Editing a minibinder against an Algoriphagus protein

The target is a polymerase beta nucleotidyltransferase domain-containing protein from Algoriphagus, possibly just one domain of it.

Target sequence: MNQSTQHNVLASELGLKDSQLEEIRNFADKNPAIEEVIVYGSRAKGNYRPGSDVDLILVGKDLKLADQLSFWNDLDDSYQPYFFDVAILHQIQNDSLLEHIERVGKKIFVREV

Starting binder, the first template for edits: QLSPEEEARARRRDRRLAAGNPPMAILGDILDMAQDNGITDPDEIRAGMRAFQEEFGVTISDEDFELVADKIMSQLAKGETKEERRAAQ

Backbone model:
Amino acid sequence: MNQSTQHNVLASELGLKDSQLEEIRNFADKNPAIEEVIVYGSRAKGNYRPGSDVDLILVGKDLKLADQLSFWNDLDDSYQPYFFDVAILHQIQNDSLLEHIERVGKKIFVREV
Amino acid sequence: QLSPEEEARARRRDRRLAAGNPPMAILGDILDMAQDNGITDPDEIRAGMRAFQEEFGVTISDEDFELVADKIMSQLAKGETKEERRAAQ
């Protein structure tokens, strides 16, 4: 029986510990408006360095800045050593960036409905 | 010539602006500037945010502006940076 690979990303593929990836998922799960979280950028491509940012996209039609800031604050208050960048998918207007996310983005959280 | 840290900050700002994410770009730049210079005055924070909007040609709503300002001041009230918190572990 095959599992979907869209949200079965291994933490090691992103240069993260298992506990760090699970913590990010738990922060996302706290807010029902967050439907998905996608990693993009160098960690999604696999060419990250130890100090690379963790670039995250929030997916959800009802997401607003307050949701984004709350999620970012949870990440920033964590003991993870990374700088986190958080954006909301439906606010992205740059077609090149949208194409990049489509091509290389890795879903790390998908809410069950 | 920018230091590695200054280059990283510029890259984060540019990514946020390209992502249609001016509030996070303002948050990151103004929080970094305030921490680097020991600025905690709310009027100076808001002035820095307005200067950012002028420099980079971005405008955010009054509601979003105040959310970002409040978040910056909340972070500054913690009294230490993320780097300092991590070093204390």

All structures and effects on binding described here come from computer prediction, not from laboratory measurement.

1. Problem: Is the D64→V variant's predicted binding stronger or weaker? Solution: Much weaker. Binder D64, in helix 4, rests against target L65, and valine does the same. A hydrophobic side chain might seem a better partner for leucine, and the contacts do not explain the loss. The template stays.

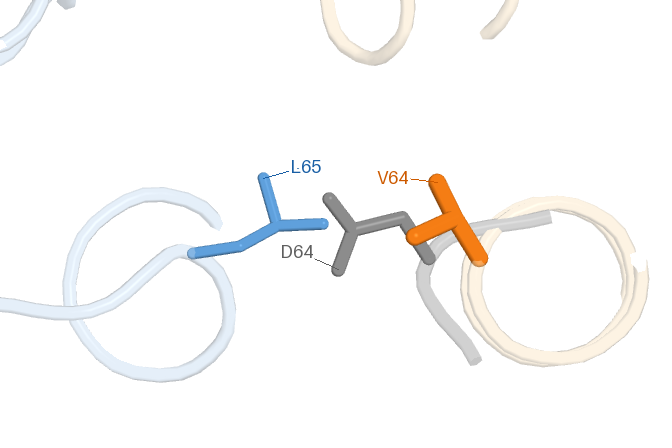
D64→V beside target L65, with the old side chain gray, the new one orange and target residues blue, as in all the close-ups. In every panel, a dashed line is a polar contact in that particular model; the description keeps to bonds found in a majority of the models.

2. Problem: Would R12→Y with D64→V tighten or loosen the modelled grip on the target? Solution: Loosen it greatly. In the template, R12 of helix 1 forms a salt bridge with target D53 and lies against target F83. Tyrosine cannot supply that charge, but the variant cannot be placed reliably, so its contacts are unknown. D64→V is costly alone, which leaves the tyrosine's share unclear.

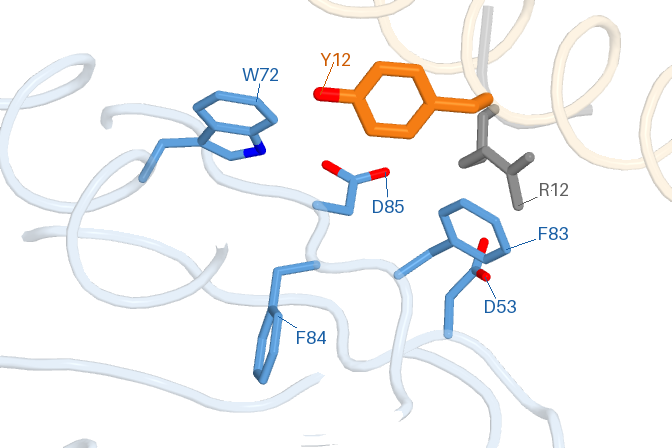
R12→Y with target D53, W72, F83, F84 and D85.

3. Problem: Are A19→V and D64→G tolerated without loss of predicted affinity? Solution: Yes, it is about unchanged. Binder A19, in helix 1, only grazes target Q91, I92 and L97, while the larger valine settles against L97. Glycine at binder position 64 gives up most of the contact with target L65. A gain may offset a loss, or both edits may be neutral. Neither is kept.

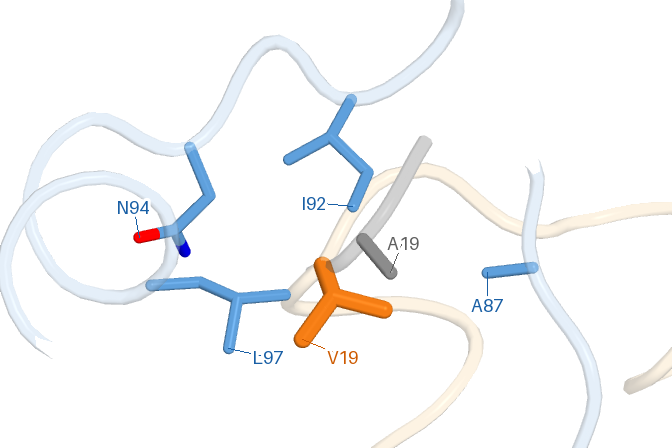
A19→V with target A87, I92, N94 and L97.

4. Problem: Give a verdict on D64→T: is predicted binding tighter, looser or the same? Solution: Looser. Threonine touches target L65 just as aspartate does, so contacts again offer no explanation. Threonine and valine both branch close to the backbone, which may suit this helix position poorly. D64 remains.

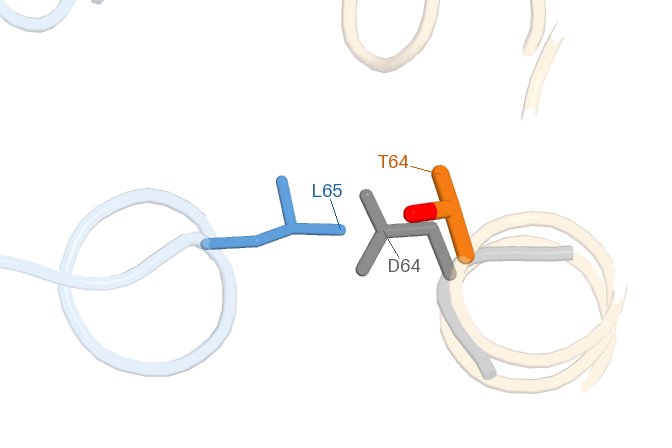
D64→T beside target L65.

5. Problem: With R15→Y and L27→E, is predicted binding stronger or weaker? Solution: Weaker. In binder helix 1, R15 loses its salt bridge to target D53, and tyrosine finds no lasting partner. In helix 2, E27 still meets target W72, but puts a charge where leucine offered a nonpolar surface. Binder M24 and K71 gain contacts, while Q75 loses its hold on target W72 and D76. Either edit could be responsible, and both are dropped.

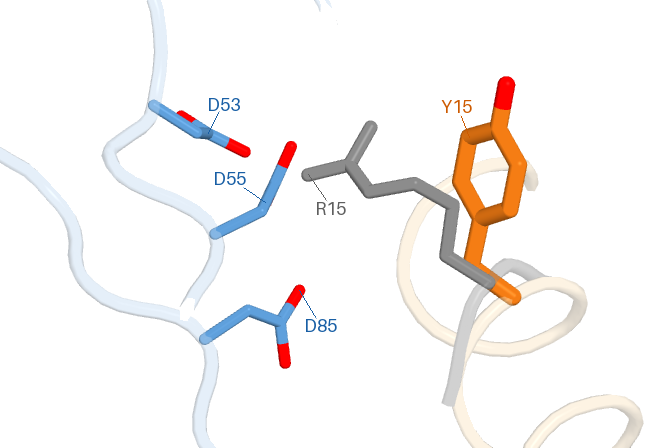
R15→Y with target D53, D55 and D85.

6. Problem: Would D64→R with R85→A tighten or loosen the predicted grip? Solution: Loosen it sharply. Arginine at binder position 64 keeps the contact with target L65 but reverses the charge. In helix 5, binder R85 makes a salt bridge and a backbone hydrogen bond with target D76, and alanine can replace neither. That loss plausibly contributes, although the edits are not separated. The template stands.

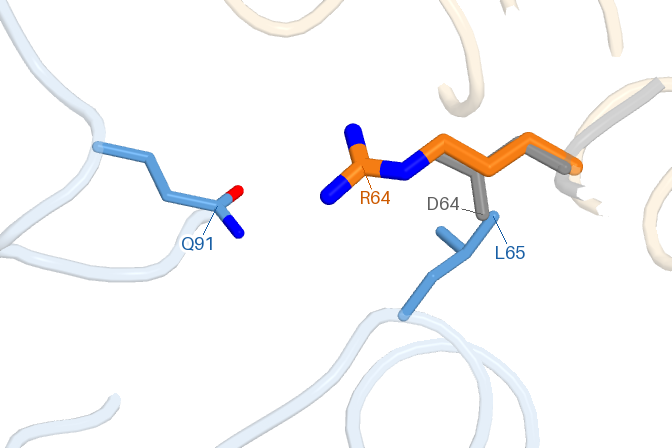
D64→R with target L65 and Q91.

7. Problem: Are R15→H and D32→N tolerated without loss of predicted affinity? Solution: Yes, and it even improves. Binder H15 trades the salt bridge with target D53 for hydrogen bonds to target Y40 and D85, and its ring lies against Y40. Binder position 32, in helix 2, has no stable target contact before or after, and binder Q89 leaves target Y79. Histidine's compact, polar ring is the likelier source of the gain, though removing a negative charge could also help near an acidic target. Both edits enter the template.

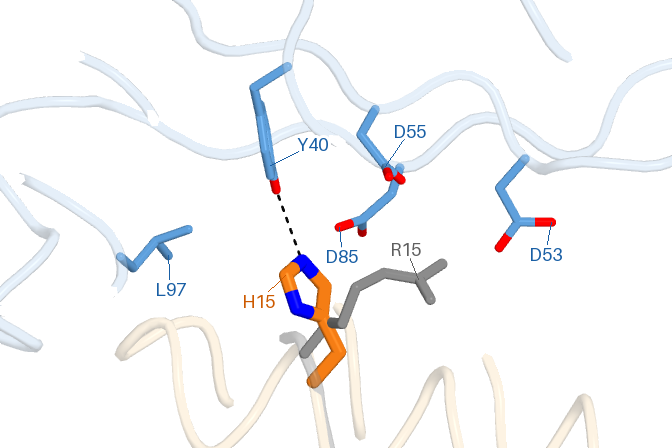
R15→H with target Y40, D53, D55, D85 and L97.

8. Problem: What is the verdict on M24→F with L67→A: tighter, looser or the same in the model? Solution: Looser. Binder M24, in helix 2, touches target W72, and phenylalanine extends that contact to target L65, Q68 and L69. In helix 4, however, binder L67 sits against target L65 and A66, whereas alanine hardly reaches the surface. The lost leucine packing may outweigh anything the ring adds. Neither edit is retained.

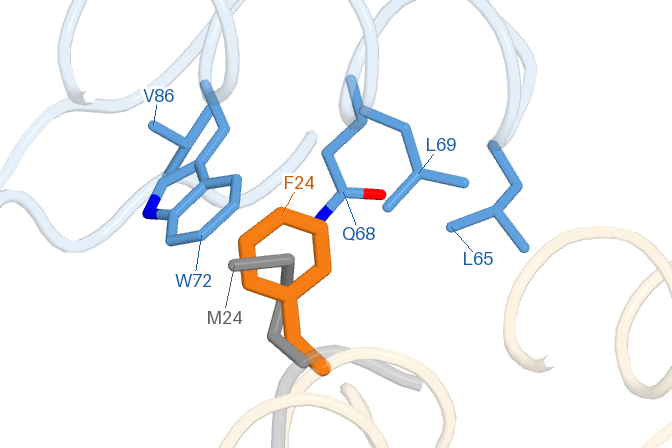
M24→F with target L65, Q68, L69, W72 and V86.

9. Problem: Pick the word for the predicted binding of the R12→E, K71→F variant: stronger or weaker? Solution: Weaker. Glutamate at binder position 12 loses arginine's contacts with target D53 and F83. In helix 4, binder K71 touches target L69, and phenylalanine adds W72 and N73, but binder L27 and Q75 come away from W72. The broken salt bridge is a plausible cause, and the ring may also displace its neighbours. The template is unchanged.

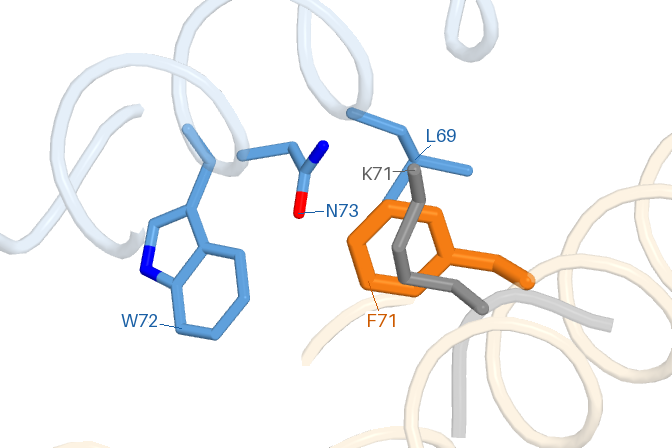
K71→F with target L69, W72 and N73.

10. Problem: Would K71→E tighten or loosen the computed grip? Solution: Tighten it. The binder side chain moves from target L69 to W72 and N73, further along the same target helix. No new salt bridge appears, so the benefit may come from a better fit beside the tryptophan rather than from charge. E71 joins the template.

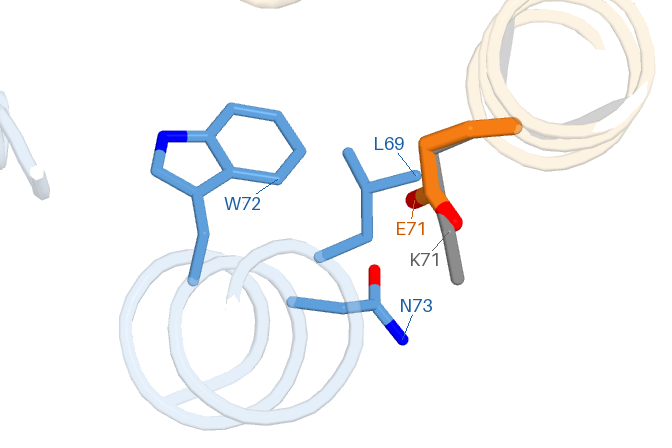
K71→E with target L69, W72 and N73.

11. Problem: Is A19→N tolerated without loss of predicted affinity? Solution: Yes, with affinity about unchanged. Like valine earlier, asparagine reaches target L97, which alanine only brushes. Meanwhile binder H15 loses its hydrogen bond to target D85. Extra contact at this edge appears to bring no net benefit, and A19 stays.

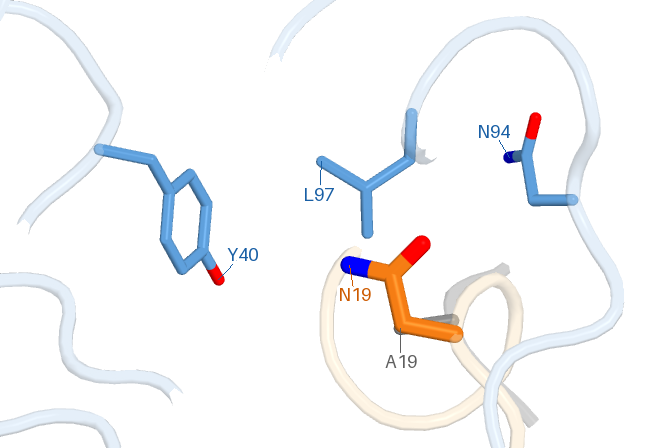
A19→N with target Y40, N94 and L97.

12. Problem: Give a verdict on M24→F alone: is modelled binding tighter, looser or the same? Solution: About the same. Methionine already touches target Q68 and W72. Phenylalanine adds L65 and L69, and binder E71 also gains contact with L69. Either hydrophobic residue seems to fit, which points to L67→A as the liability in variant 8, although that template differed. M24 remains.

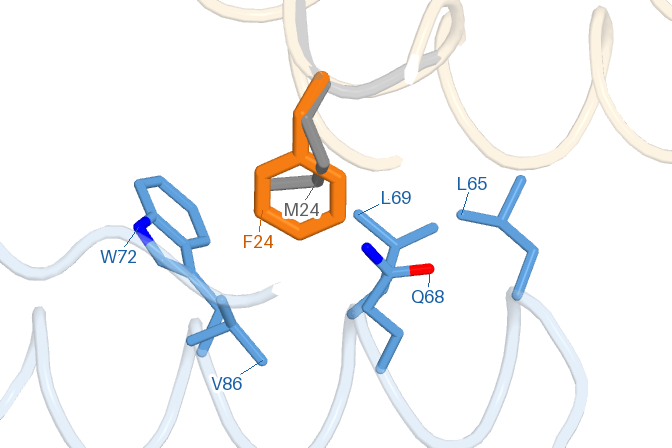
M24→F with target L65, Q68, L69, W72 and V86.

13. Problem: Is predicted binding stronger or weaker with L67→Q and E71→M? Solution: Far weaker, and the binder adopts a different pose. Binder Q67 only skims target K64 and A66, where leucine lay against L65 and A66. Binder M71 meets target L69, S70 and N73 but not W72. A polar amide probably replaces leucine poorly on this nonpolar patch, though the shifted pose makes the edits hard to judge separately. The template keeps L67 and E71.

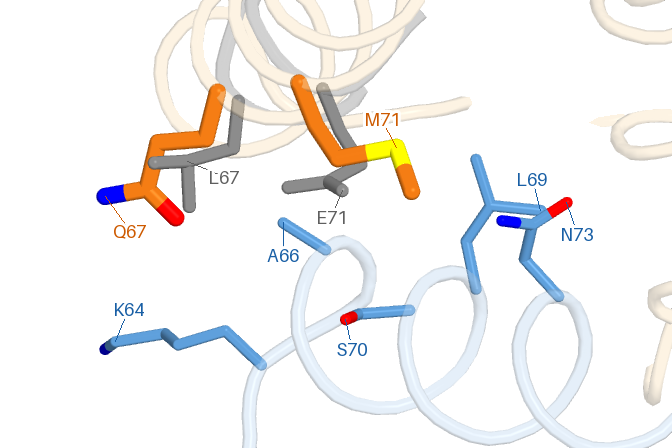
E71→M and L67→Q with target K64, A66, L69, S70 and N73, the old binder laid onto the new pose.

14. Problem: Would R12→E alone tighten or loosen the predicted grip? Solution: Loosen it greatly. The salt bridge to target D53 gives way to neighbouring negative charges, and the packing against target F83 disappears. Binder M24 also loses target Q68. This single edit suggests that the site needs arginine's positive charge and long reach, so R12 stays.

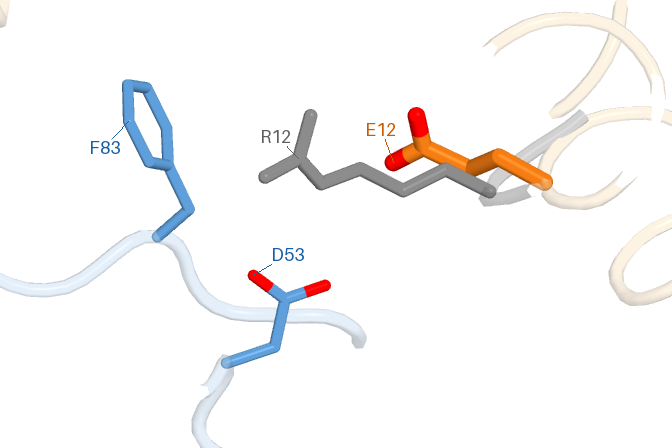
R12→E with target D53 and F83.

15. Problem: Are K78→E and K82→R tolerated without loss of predicted affinity? Solution: No, it falls. Binder K78, in a loop, has a hydrogen bond to target N73 and a salt bridge to D77, whereas glutamate faces the like charges of target D76 and D77. In helix 5, binder R82 keeps target F83 and gains W72 and a salt bridge to D76, but gives up lysine's hydrogen bonds to the backbone of target Q80 and Y82. Repulsion and the lost bonds could each matter. Both lysines are kept.

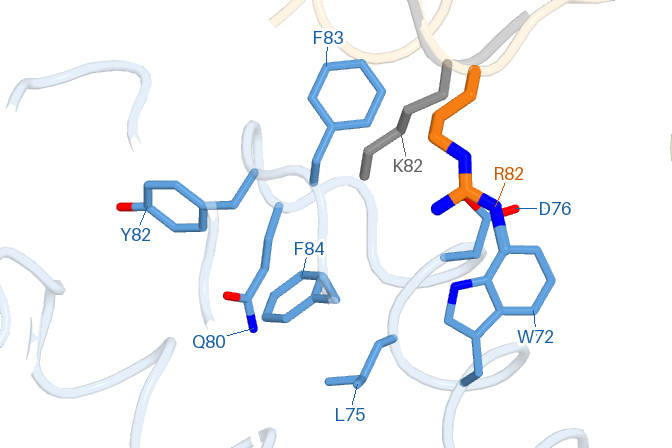
K82→R with target W72, L75, D76, Q80, Y82, F83 and F84.

16. Problem: What is the verdict on E71→M with Q75→K: tighter, looser or the same in the model? Solution: Tighter. Binder M71 keeps target W72 and N73 and adds nonpolar L69. Also in helix 4, binder K75 preserves glutamine's contact with W72 and hydrogen bond to N73, and adds salt bridges to target D76 and D77. Binder K78 loses its own bond to N73. Better packing and better charge matching may both help, since neither edit is tried alone. Both enter the template.

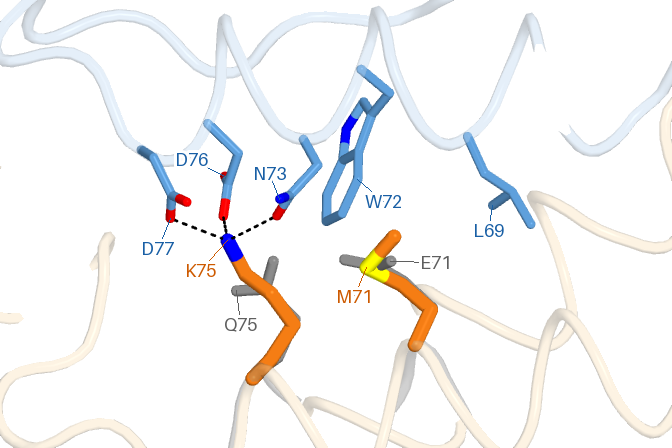
Q75→K and E71→M with target L69, W72, N73, D76 and D77.

17. Problem: Is the L67→V, M71→S variant's predicted binding stronger or weaker? Solution: Weaker. Binder V67 still touches target L65 and A66, but the short S71 scarcely reaches target L69 and leaves W72 and N73. Binder L27 picks up L69, while M24 loses target Q68. Thinner packing along the target helix is the likely cause, with the shares of the two edits unresolved. The template stands.

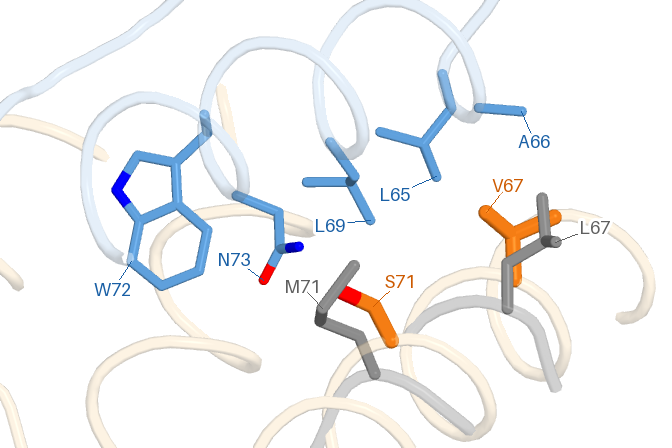
L67→V and M71→S with target L65, A66, L69, W72 and N73.

18. Problem: Would L27→I with R85→F tighten or loosen the predicted grip? Solution: Neither, likely. Binder I27 touches target W72 as leucine does. Binder F85 exchanges a hydrogen bond to the backbone of target D76 for packing against target Y79 and P81. Binder K82 gains a bond to that backbone, while binder R86 loses one to target G51. The changes seem to balance, and the edits are not kept.

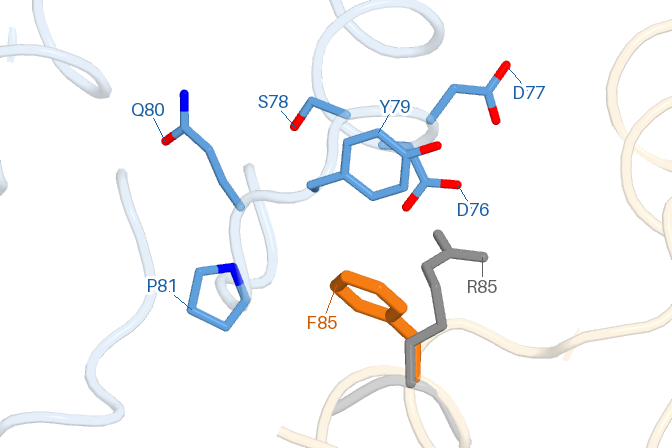
R85→F with target D76, D77, S78, Y79, Q80 and P81.

The best design overall is variant 16, which carries R15→H, D32→N, K71→M and Q75→K. Its interface is modelled with confidence, and it is predicted to bind far better than the starting design.

Final binder sequence: QLSPEEEARARRRDHRLAAGNPPMAILGDILNMAQDNGITDPDEIRAGMRAFQEEFGVTISDEDFELVADMIMSKLAKGETKEERRAAQ

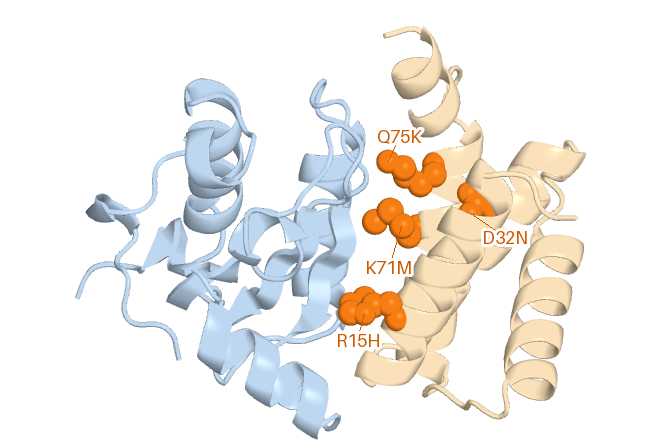
The whole final complex, with the target pale blue, the binder pale orange and side chains that differ from the start as orange spheres.

The predictions favor positive charge facing the target's aspartates. Binder R12 pairs with target D53, R16 with D85, K75 with D76 and D77, and K78 with D77. R12 has the most direct support, as reversing its charge alone is very costly. At binder position 15, the favored design has a histidine that hydrogen-bonds to target Y40 and D85.

Along the target helix bearing L65, L69 and W72, the predictions favor substantial nonpolar side chains: methionine or phenylalanine at binder position 24, leucine or isoleucine at 27, and leucine at 67. Position 71 seems to need enough length to reach target W72 and N73, as glutamate and methionine can. Binder N21, K82, R85 and R86 add hydrogen bonds to the target backbone, though a variant with phenylalanine at 85 fares about as well.

The predictions argue against acidic residues at binder positions 12 and 78, valine or threonine in place of D64, and small or polar residues at 67, although the evidence for 67 and 78 comes from paired edits. Simply adding contact at binder position 19 or 24 brings no predicted gain.